# Mutating an antibody Fv against a YokU family protein

The target is a YokU family protein from Bacillaceae.

Target sequence: MQCKWCNSVNAFDSLEPAYWELPDGTRAVEMKDVPSIKCPDCDMVYIEEDMIEKIETHLMLINTKNLGATFTFKEFMDQPTLLKKNYFALNENS

Starting Fv, with heavy (H:) and light (L:) chains each numbered sequentially: VH: EVQLVESGGGLVQPGGSLRLSCAASGYTFTVYVMNWVRQAPGKGLEWVGWIIPSSGKATYAADFKRRFTFSLDTSKSTAYLQMNSLRAEDTAVYYCAKFAGPQISPYFYMDVWGQGTLVTVSS VL: DIQMTQSPSSLSASVGDRVTITCSASQDIGKDLNWYQQKPGKAPKVLIYFADRLQSGVPSRFSGSGSGTDFTLTISSLQPEDFATYYCQQDDKLPLTFGQGTKVEIK

Predicted starting complex, target first:
């Protein structure tokens, strides 16, 4: 596929580690196995814009306290989202 | 604290050569792409190119790739810009600037810049 | 190469004014657009990345919007320290390119 940086036709889909700052600004995390594009001709790795927006939307919708400093893209996407029905799980009686 | 400090600017005659240095501190040098950007007096910003410190691979804007060469000394956390066959239009403040986040990052913007070093090419 | 065109080239405004600067790309760049502020004698400083994301430590009066070819930087209430030149810069493809700059002067 075509590399966005150098226009090489040798870029390919890859699963790569990526570093993300959490929306609250408190820490950076390593997300493993992120769907990415790698170019062997310019050595860059990047994430397509729609995937960036998907990840950032999900970051705003989940409780990140359940994640460590390092987790996979699958673990990240499997986190339950904060929907109206789910956002008060902490209010369950003890 | 993350810091970049350029040095090596000065006055040089047309056709001359000059090597600029960019000393990096406060972060893992080999993890972040290093950019060179210049600004002629009273003018806007112009990207010169970048170097990937982990591989040493450099990419240049077309106007510079025959006359300018990037290099690294990773033991000193320092990037270099070798400028040859200098012309009057190369007169500018030269900045080094690192990309935010590691090379494998979703965003590509220059979050830390050096103070710049002035190169004057004059007869 | 992707050409970045800013408008206006300069403007004068009073403290408290809402200031809007536009940036147009010569082709679709998605949201691969950054905004920098540069004060006289200083290096540029990033304000906004990915079209609309505010850099840590940047005052909330700054905001960005747009996608595709047309982008806007807004200062909701201009302050005396906002006297500077503002540049847009695309990171969609090489070479990285900057707009020509917009100088904001305080009346």
């Amino acid at each position: 596929m075509q590399c966005k940086w150098c226009n090489s036709v040798n870029a390919f889909d890859s699963l790569e580690p990526a570093y993300w700052e959490l929306p609250d600004g408190t820490r950076a995390v390593e997300m493993k196995d992120v769907p990415s594009i790698k170019c062997p001709d310019c050595d860059m790795v990047y994430i397509e814009e729609d995937m960036i927006e998907k990840i950032e939307t999900h970051l705003m919708l989940i409780n990140t306290k359940n994640l460590g400093a390092t987790f996979t893209f699958k673990e990240f996407m499997d986190q339950p989202t904060l929907l109206k029905k789910n956002y008060f799980a902490l209010n369950e009686n003890s | 604290e993350v810091q970049l400090v350029e040095s090596g600017g000065g006055l040089v005659q047309p056709g001359g050569s000059l090597r600029l240095s960019c000393a990096a501190s406060g972060y893992t040098f080999t993890v972040y792409v290093m950019n060179w950007v210049r600004q002629a007096p009273g003018k806007g910003l112009e990207w010169v190119g970048w170097i990937i410190p982990s591989s040493g691979k450099a990419t240049y804007a077309a106007d510079f790739k025959r006359r300018f060469t990037f290099s690294l000394d990773t033991s000193k956390s320092t990037a270099y810009l070798q400028m040859n066959s200098l012309r009057a239009e190369d007169t500018a403040v030269y900045y080094c600037a690192k990309f935010a986040g590691p090379q494998i990052s979703p965003y590509f913007y220059m979050d830390v810049w050096g103070q710049g070093t002035l190169v004057t090419v004059s007869s | 190469d992707i050409q970045m065109t800013q408008s206006p080239s300069s403007l004068s405004a009073s403290v408290g004014d809402r200031v809007t600067i536009t940036c147009s790309a010569s082709q679709d760049i998605g949201k691969d657009l950054n905004w920098y502020q540069q004060k006289p004698g200083k290096a540029p400083k990033v304000l906004i990345y990915f079209a609309d994301r505010l850099q840590s430590g940047v005052p909330s009066r700054f905001s960005g919007s747009g996608s595709g070819t047309d982008f806007t930087l807004t200062i909701s209430s201009l302050q005396p320290e906002d006297f500077a030149t503002y540049y847009c810069q695309q990171d969609d493809k090489l070479p990285l390119t900057f707009g020509q700059g917009t100088k904001v002067e305080i009346k």

All structures and outcomes here come from computer prediction, not from experiment.

## 1. H:tyrosine 32 to aspartate

H:Tyr32, in CDR-H1, has no steady contact with the target. The aspartate variant is predicted to gain affinity and becomes the best design so far. H:Asp32 makes no lasting contact either, so the interface does not explain the gain; an indirect effect on loop shape or charge is possible.

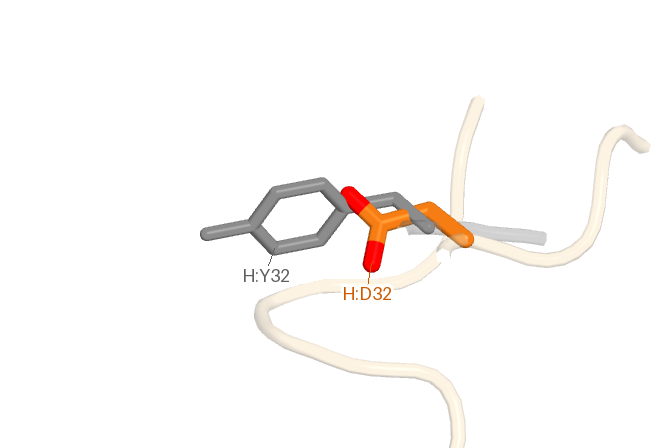
H:tyrosine 32 to aspartate, with no target residue near enough to draw; close-ups show old side chains gray, new ones orange and target residues blue. The close-ups each come from a single predicted structure, whose polar contacts are dashed; the text goes by what most predictions agree on, which may be fewer bonds.

## 2. L:glycine 30 to asparagine

L:Gly30, in CDR-L1, only grazes target Glu49. Modeling suggests that with asparagine the binder retains its affinity, and glycine stays. L:Asn30 and L:Asp32 now rest against Glu49, but the backbone of L:Lys31 loses its hydrogen bond to that residue. These changes may cancel out.

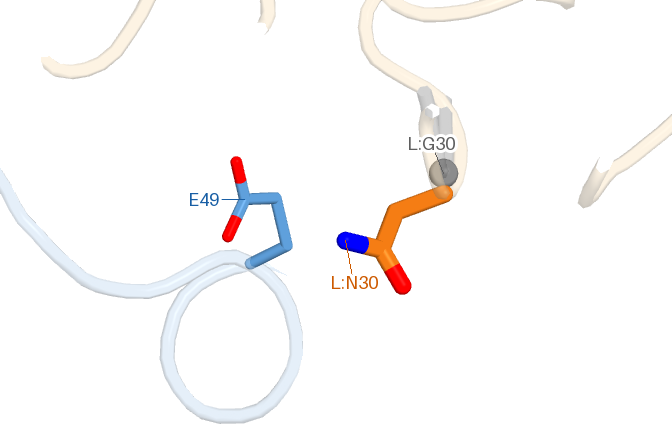
L:glycine 30 to asparagine, beside target Glu49.

## 3. L:leucine 94 to proline

L:Leu94, in CDR-L3, lies against target Trp5. The predicted result for proline is a loss of binding, so leucine is kept. Proline still meets Trp5, but the backbone hydrogen bond from L:Asp91 to target Lys4 disappears. Its ring may constrain the loop in a way that disfavors this bond.

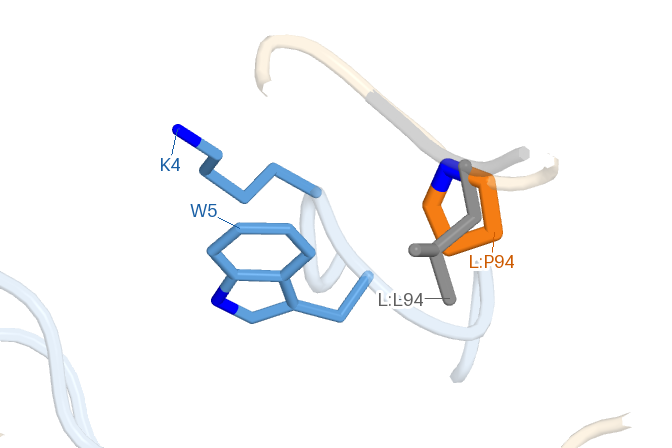
L:leucine 94 to proline, with target Lys4 and Trp5.

## 4. H:lysine 57 to arginine

H:Lys57, in CDR-H2, hydrogen bonds to the backbone of target Asp41 and leans on Asp41 and Cys42. Swapped into the best design so far, arginine leaves modeled binding about the same and is not adopted. It reproduces the lysine's contacts, probably because both are long, flexible, positively charged hydrogen bond donors.

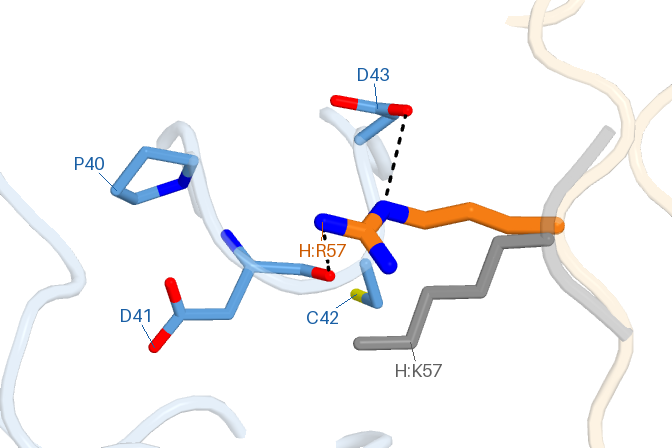
H:lysine 57 to arginine, with target Pro40, Asp41, Cys42 and Asp43.

## 5. L:isoleucine 29 to histidine

L:Ile29, in CDR-L1, makes only glancing contact with target Glu49. Computed binding with histidine is essentially unaltered, and isoleucine remains. Histidine is just as marginal to the interface, which suggests that this side chain contributes little directly.

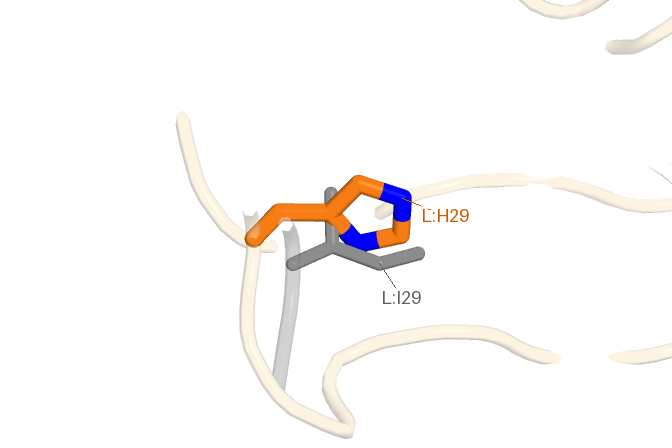
L:isoleucine 29 to histidine, with no target residue within drawing range.

## 6. H:proline 102 to phenylalanine

H:Pro102, in CDR-H3, sits against target Tyr19. Compared with the best design so far, phenylalanine is predicted to preserve affinity, and it is not carried forward. The new ring finds no steady partner, and H:Ile104 loses contact with target Val45. Neither lost contact appears essential.

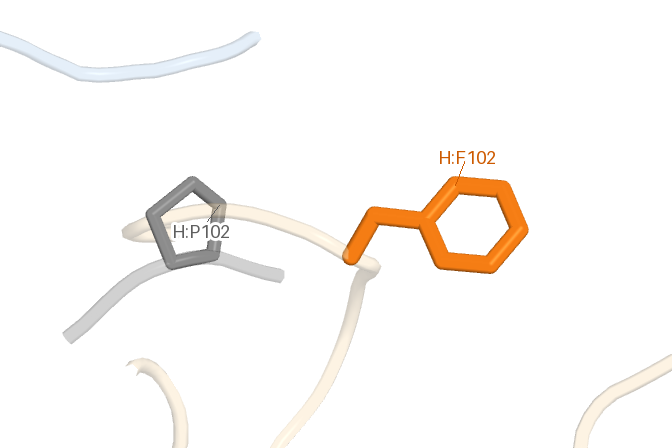
H:proline 102 to phenylalanine, with the old binder overlaid on the new pose and no target residue near enough to draw.

## 7. H:lysine 57 to tryptophan

H:Lys57 reaches the target loop at Asp41 and Cys42, hydrogen bonding to the Asp41 backbone. The tryptophan variant is predicted to lose a great deal of affinity and is discarded. The model cannot place this binder reliably, so its contacts are unknown. Since arginine is tolerated, a plausible inference is that this acidic loop suits a flexible, positive side chain better than a bulky, neutral ring.

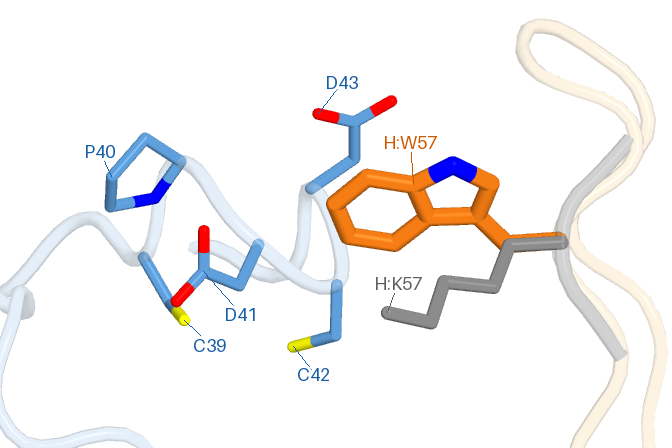
H:lysine 57 to tryptophan, overlaid on the earlier design's pose, with target Cys39 through Asp43.

## 8. L:aspartate 32 to leucine

L:Asp32, in CDR-L1, forms a salt bridge with target Lys4 but also lies near the like charge of target Glu49. Modeling suggests that with leucine the binder gains affinity, making this the best design so far. L:Leu32 only brushes Lys4 and Glu49. Relief of repulsion may outweigh the lost salt bridge, provided the replacement side chain fits the site.

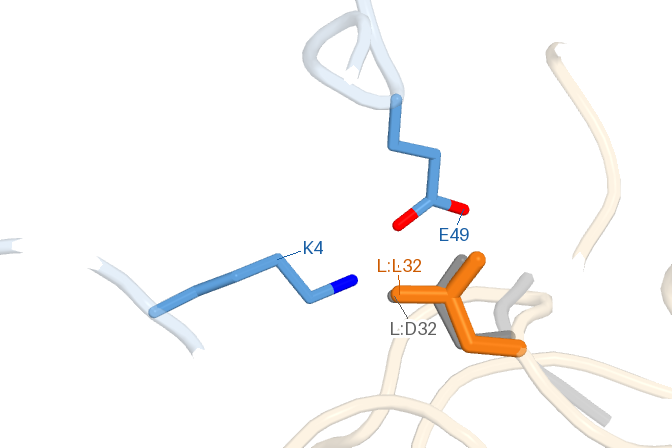
L:aspartate 32 to leucine, with target Lys4 and Glu49.

## 9. L:leucine 94 to phenylalanine

L:Leu94 offers an aliphatic surface to target Trp5. For phenylalanine, the prediction is a loss of binding, and leucine stays. L:Phe94 keeps the Trp5 contact and adds a hydrogen bond between its backbone and that of target Lys4. L:Leu32 settles against target Glu49, while H:Ile104 leaves target Ala18.

These contacts do not clearly explain the loss. With proline also disfavored, leucine's size and shape may simply fit best.

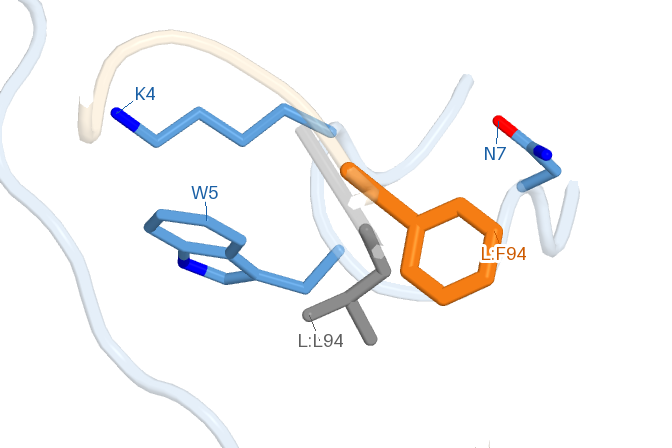
L:leucine 94 to phenylalanine, with target Lys4, Trp5 and Asn7.

## 10. H:serine 55 to asparagine

H:Ser55, in CDR-H2, hydrogen bonds to target Asp43. Placed in the best design so far, asparagine does not appreciably alter predicted binding, so serine is retained. H:Asn55 also bonds to Asp43, suggesting that either small polar donor can serve this acidic residue.

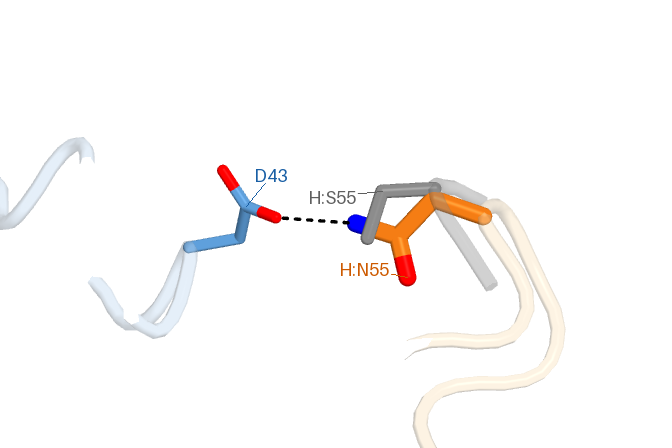
H:serine 55 to asparagine, beside target Asp43.

## 11. L:leucine 96 to methionine

L:Leu96, in CDR-L3, touches target Trp5. Computed binding with methionine is much the same, and the mutation is set aside. Methionine makes no steady target contact. The loss may be affordable because H:Trp50, H:Phe108 and L:Leu94 also surround Trp5.

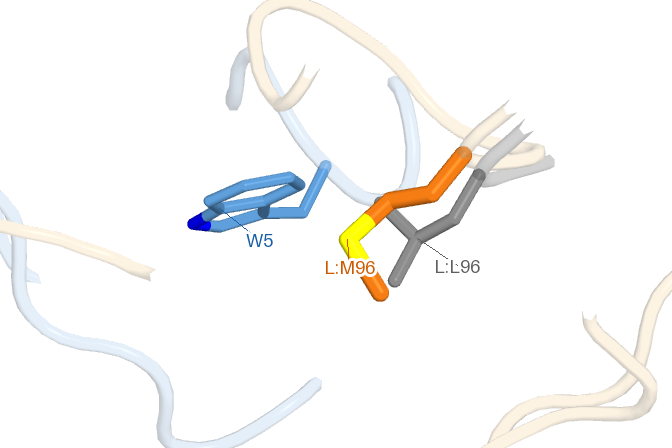
L:leucine 96 to methionine, beside target Trp5.

## 12. L:leucine 32 to valine

L:Leu32 lightly touches target Lys4 and Glu49. Relative to the best design so far, valine is predicted to reduce affinity sharply, so leucine stays. L:Val32 grazes only Glu49, and the heavy chain's contacts shift too. H:Trp50 loses target Met44, H:Pro102 loses target Tyr19, and H:Ile52 trades target Asp43 for Cys42.

Valine is as neutral as leucine, so removing the aspartate's charge is evidently not enough. Its shorter side chain, branched next to the backbone, may change how the whole Fv sits.

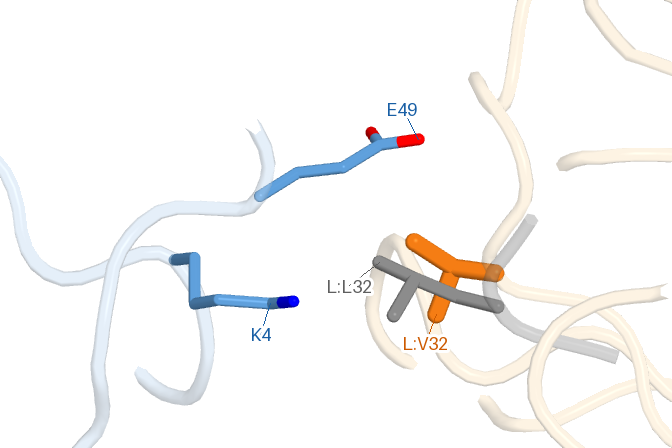
L:leucine 32 to valine, with target Lys4 and Glu49.

## 13. H:phenylalanine 108 to tyrosine

H:Phe108, in CDR-H3, nestles among target Trp5, Met44 and Tyr46. The tyrosine variant is expected to lose affinity and is dropped. It keeps those contacts and adds a hydrogen bond to the backbone of target Val45. That bond may not repay the cost of stripping water from a hydroxyl and fitting it into a hydrophobic patch.

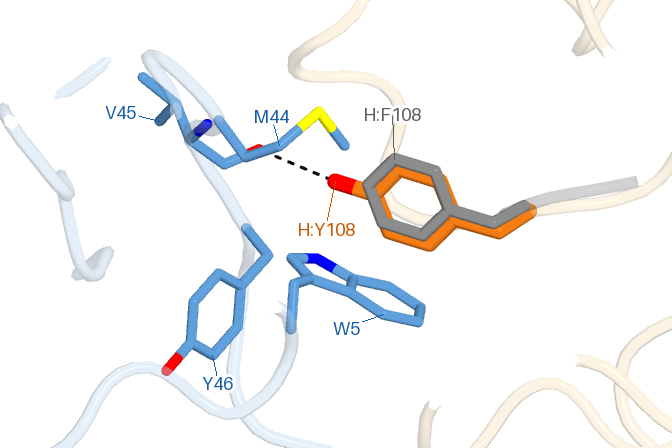
H:phenylalanine 108 to tyrosine, with target Trp5, Met44, Val45 and Tyr46.

## 14. L:aspartate 91 to tyrosine

L:Asp91, in CDR-L3, hydrogen bonds through its backbone to target Lys4. Modeling suggests that with tyrosine the binder loses affinity, so aspartate is kept. The backbone bond survives and the ring reaches target Trp5, so the contacts alone do not account for the result. Crowding, or the loss of negative charge near Lys4, could contribute.

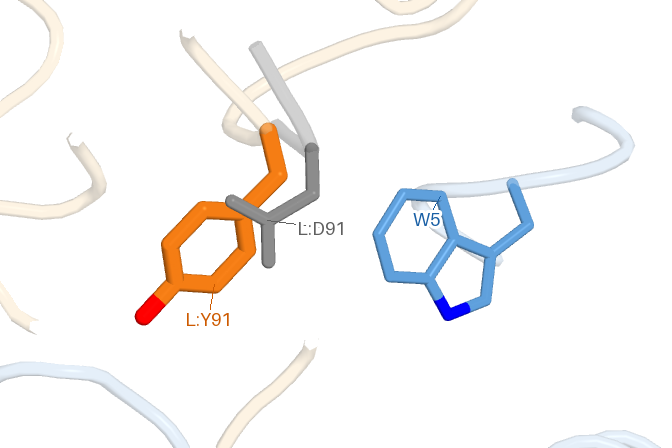
L:aspartate 91 to tyrosine, beside target Trp5.

## 15. H:proline 102 to glycine

H:Pro102 rests its ring against target Tyr19. The prediction for glycine is a gain in binding, and this variant becomes the best design so far. H:Gly102 has no steady target contact, and H:Ile52 loses its contact with target Asp43. Phenylalanine also removes the proline ring without a gain, so the benefit may come from glycine's unusual backbone freedom, letting CDR-H3 settle more comfortably.

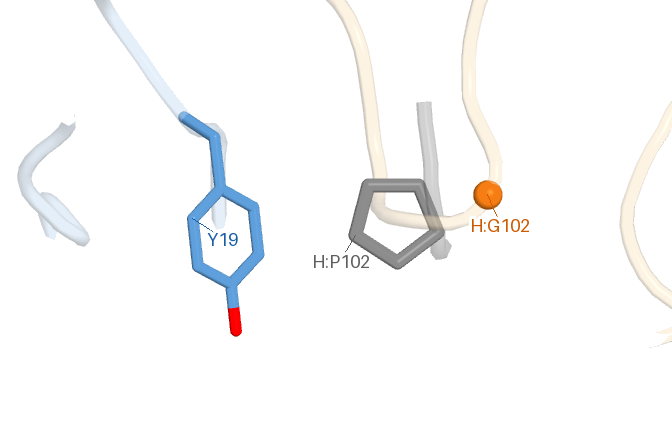
H:proline 102 to glycine, beside target Tyr19.

## 16. H:phenylalanine 108 to aspartate

H:Phe108 covers the patch formed by target Trp5, Met44 and Tyr46. Introduced into the best design so far, aspartate impairs predicted binding, and phenylalanine stays. H:Asp108 reaches only Trp5. H:Gln103 gains a hydrogen bond to the backbone of target Asp43, but H:Ile104 loses target Pro17 and H:Pro106 loses target Ile52. Together with the tyrosine result, this suggests that the patch prefers a wholly nonpolar side chain.

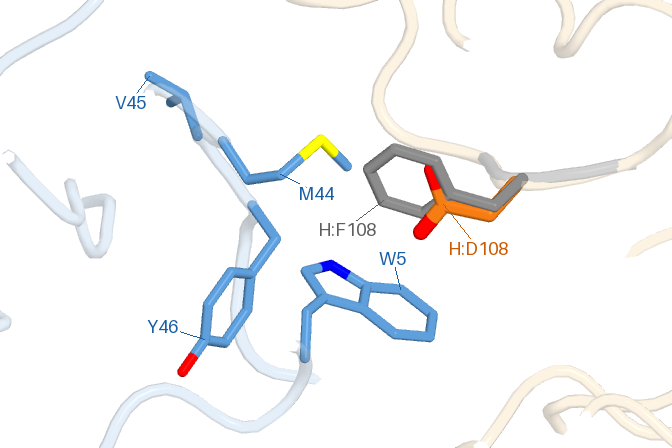
H:phenylalanine 108 to aspartate, with target Trp5, Met44, Val45 and Tyr46.

## The resulting design

The best design overall combines H:tyrosine 32 to aspartate, L:aspartate 32 to leucine and H:proline 102 to glycine. It is predicted to bind far better than the starting Fv, and its interface is modeled with confidence.

Final sequence: VH: EVQLVESGGGLVQPGGSLRLSCAASGYTFTVDVMNWVRQAPGKGLEWVGWIIPSSGKATYAADFKRRFTFSLDTSKSTAYLQMNSLRAEDTAVYYCAKFAGGQISPYFYMDVWGQGTLVTVSS VL: DIQMTQSPSSLSASVGDRVTITCSASQDIGKLLNWYQQKPGKAPKVLIYFADRLQSGVPSRFSGSGSGTDFTLTISSLQPEDFATYYCQQDDKLPLTFGQGTKVEIK

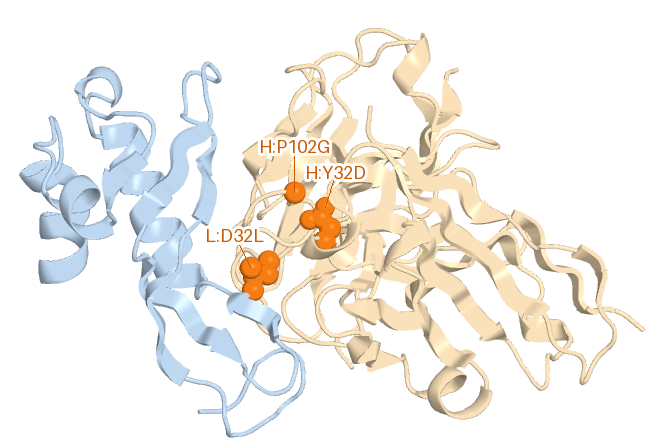
The whole final complex, with the target pale blue, the binder pale orange and side chains that differ from the start as orange spheres.

## What this target wants from a binder

The predictions favor nonpolar cover for target Trp5, Met44 and Tyr46. H:Phe108 spans this patch, helped by H:Val33, H:Trp50, H:Ile52 and L:Leu94. Tyrosine or aspartate at H:108, proline or phenylalanine at L:94, and tyrosine at L:91 are all disfavored, even when they add a contact.

At the acidic loop and strand around target Asp41 and Asp43, the models favor hydrogen bond donors: lysine or arginine at H:57, avoiding tryptophan, and serine or asparagine at H:55.

Other modeled contacts go untested by mutation. On the target helix, L:Lys31 and L:Arg53 form salt bridges with Glu53 and Glu56, while L:Phe50, H:Pro106 and H:Tyr107 cover Ile52. The backbone of H:Ile104 pairs with that of target Tyr19.

The predicted gains all come from residues that end up with little or no target contact. The models favor aspartate at H:32, glycine at H:102, and leucine at L:32, where an acid lies close to target Glu49 and valine fares particularly poorly.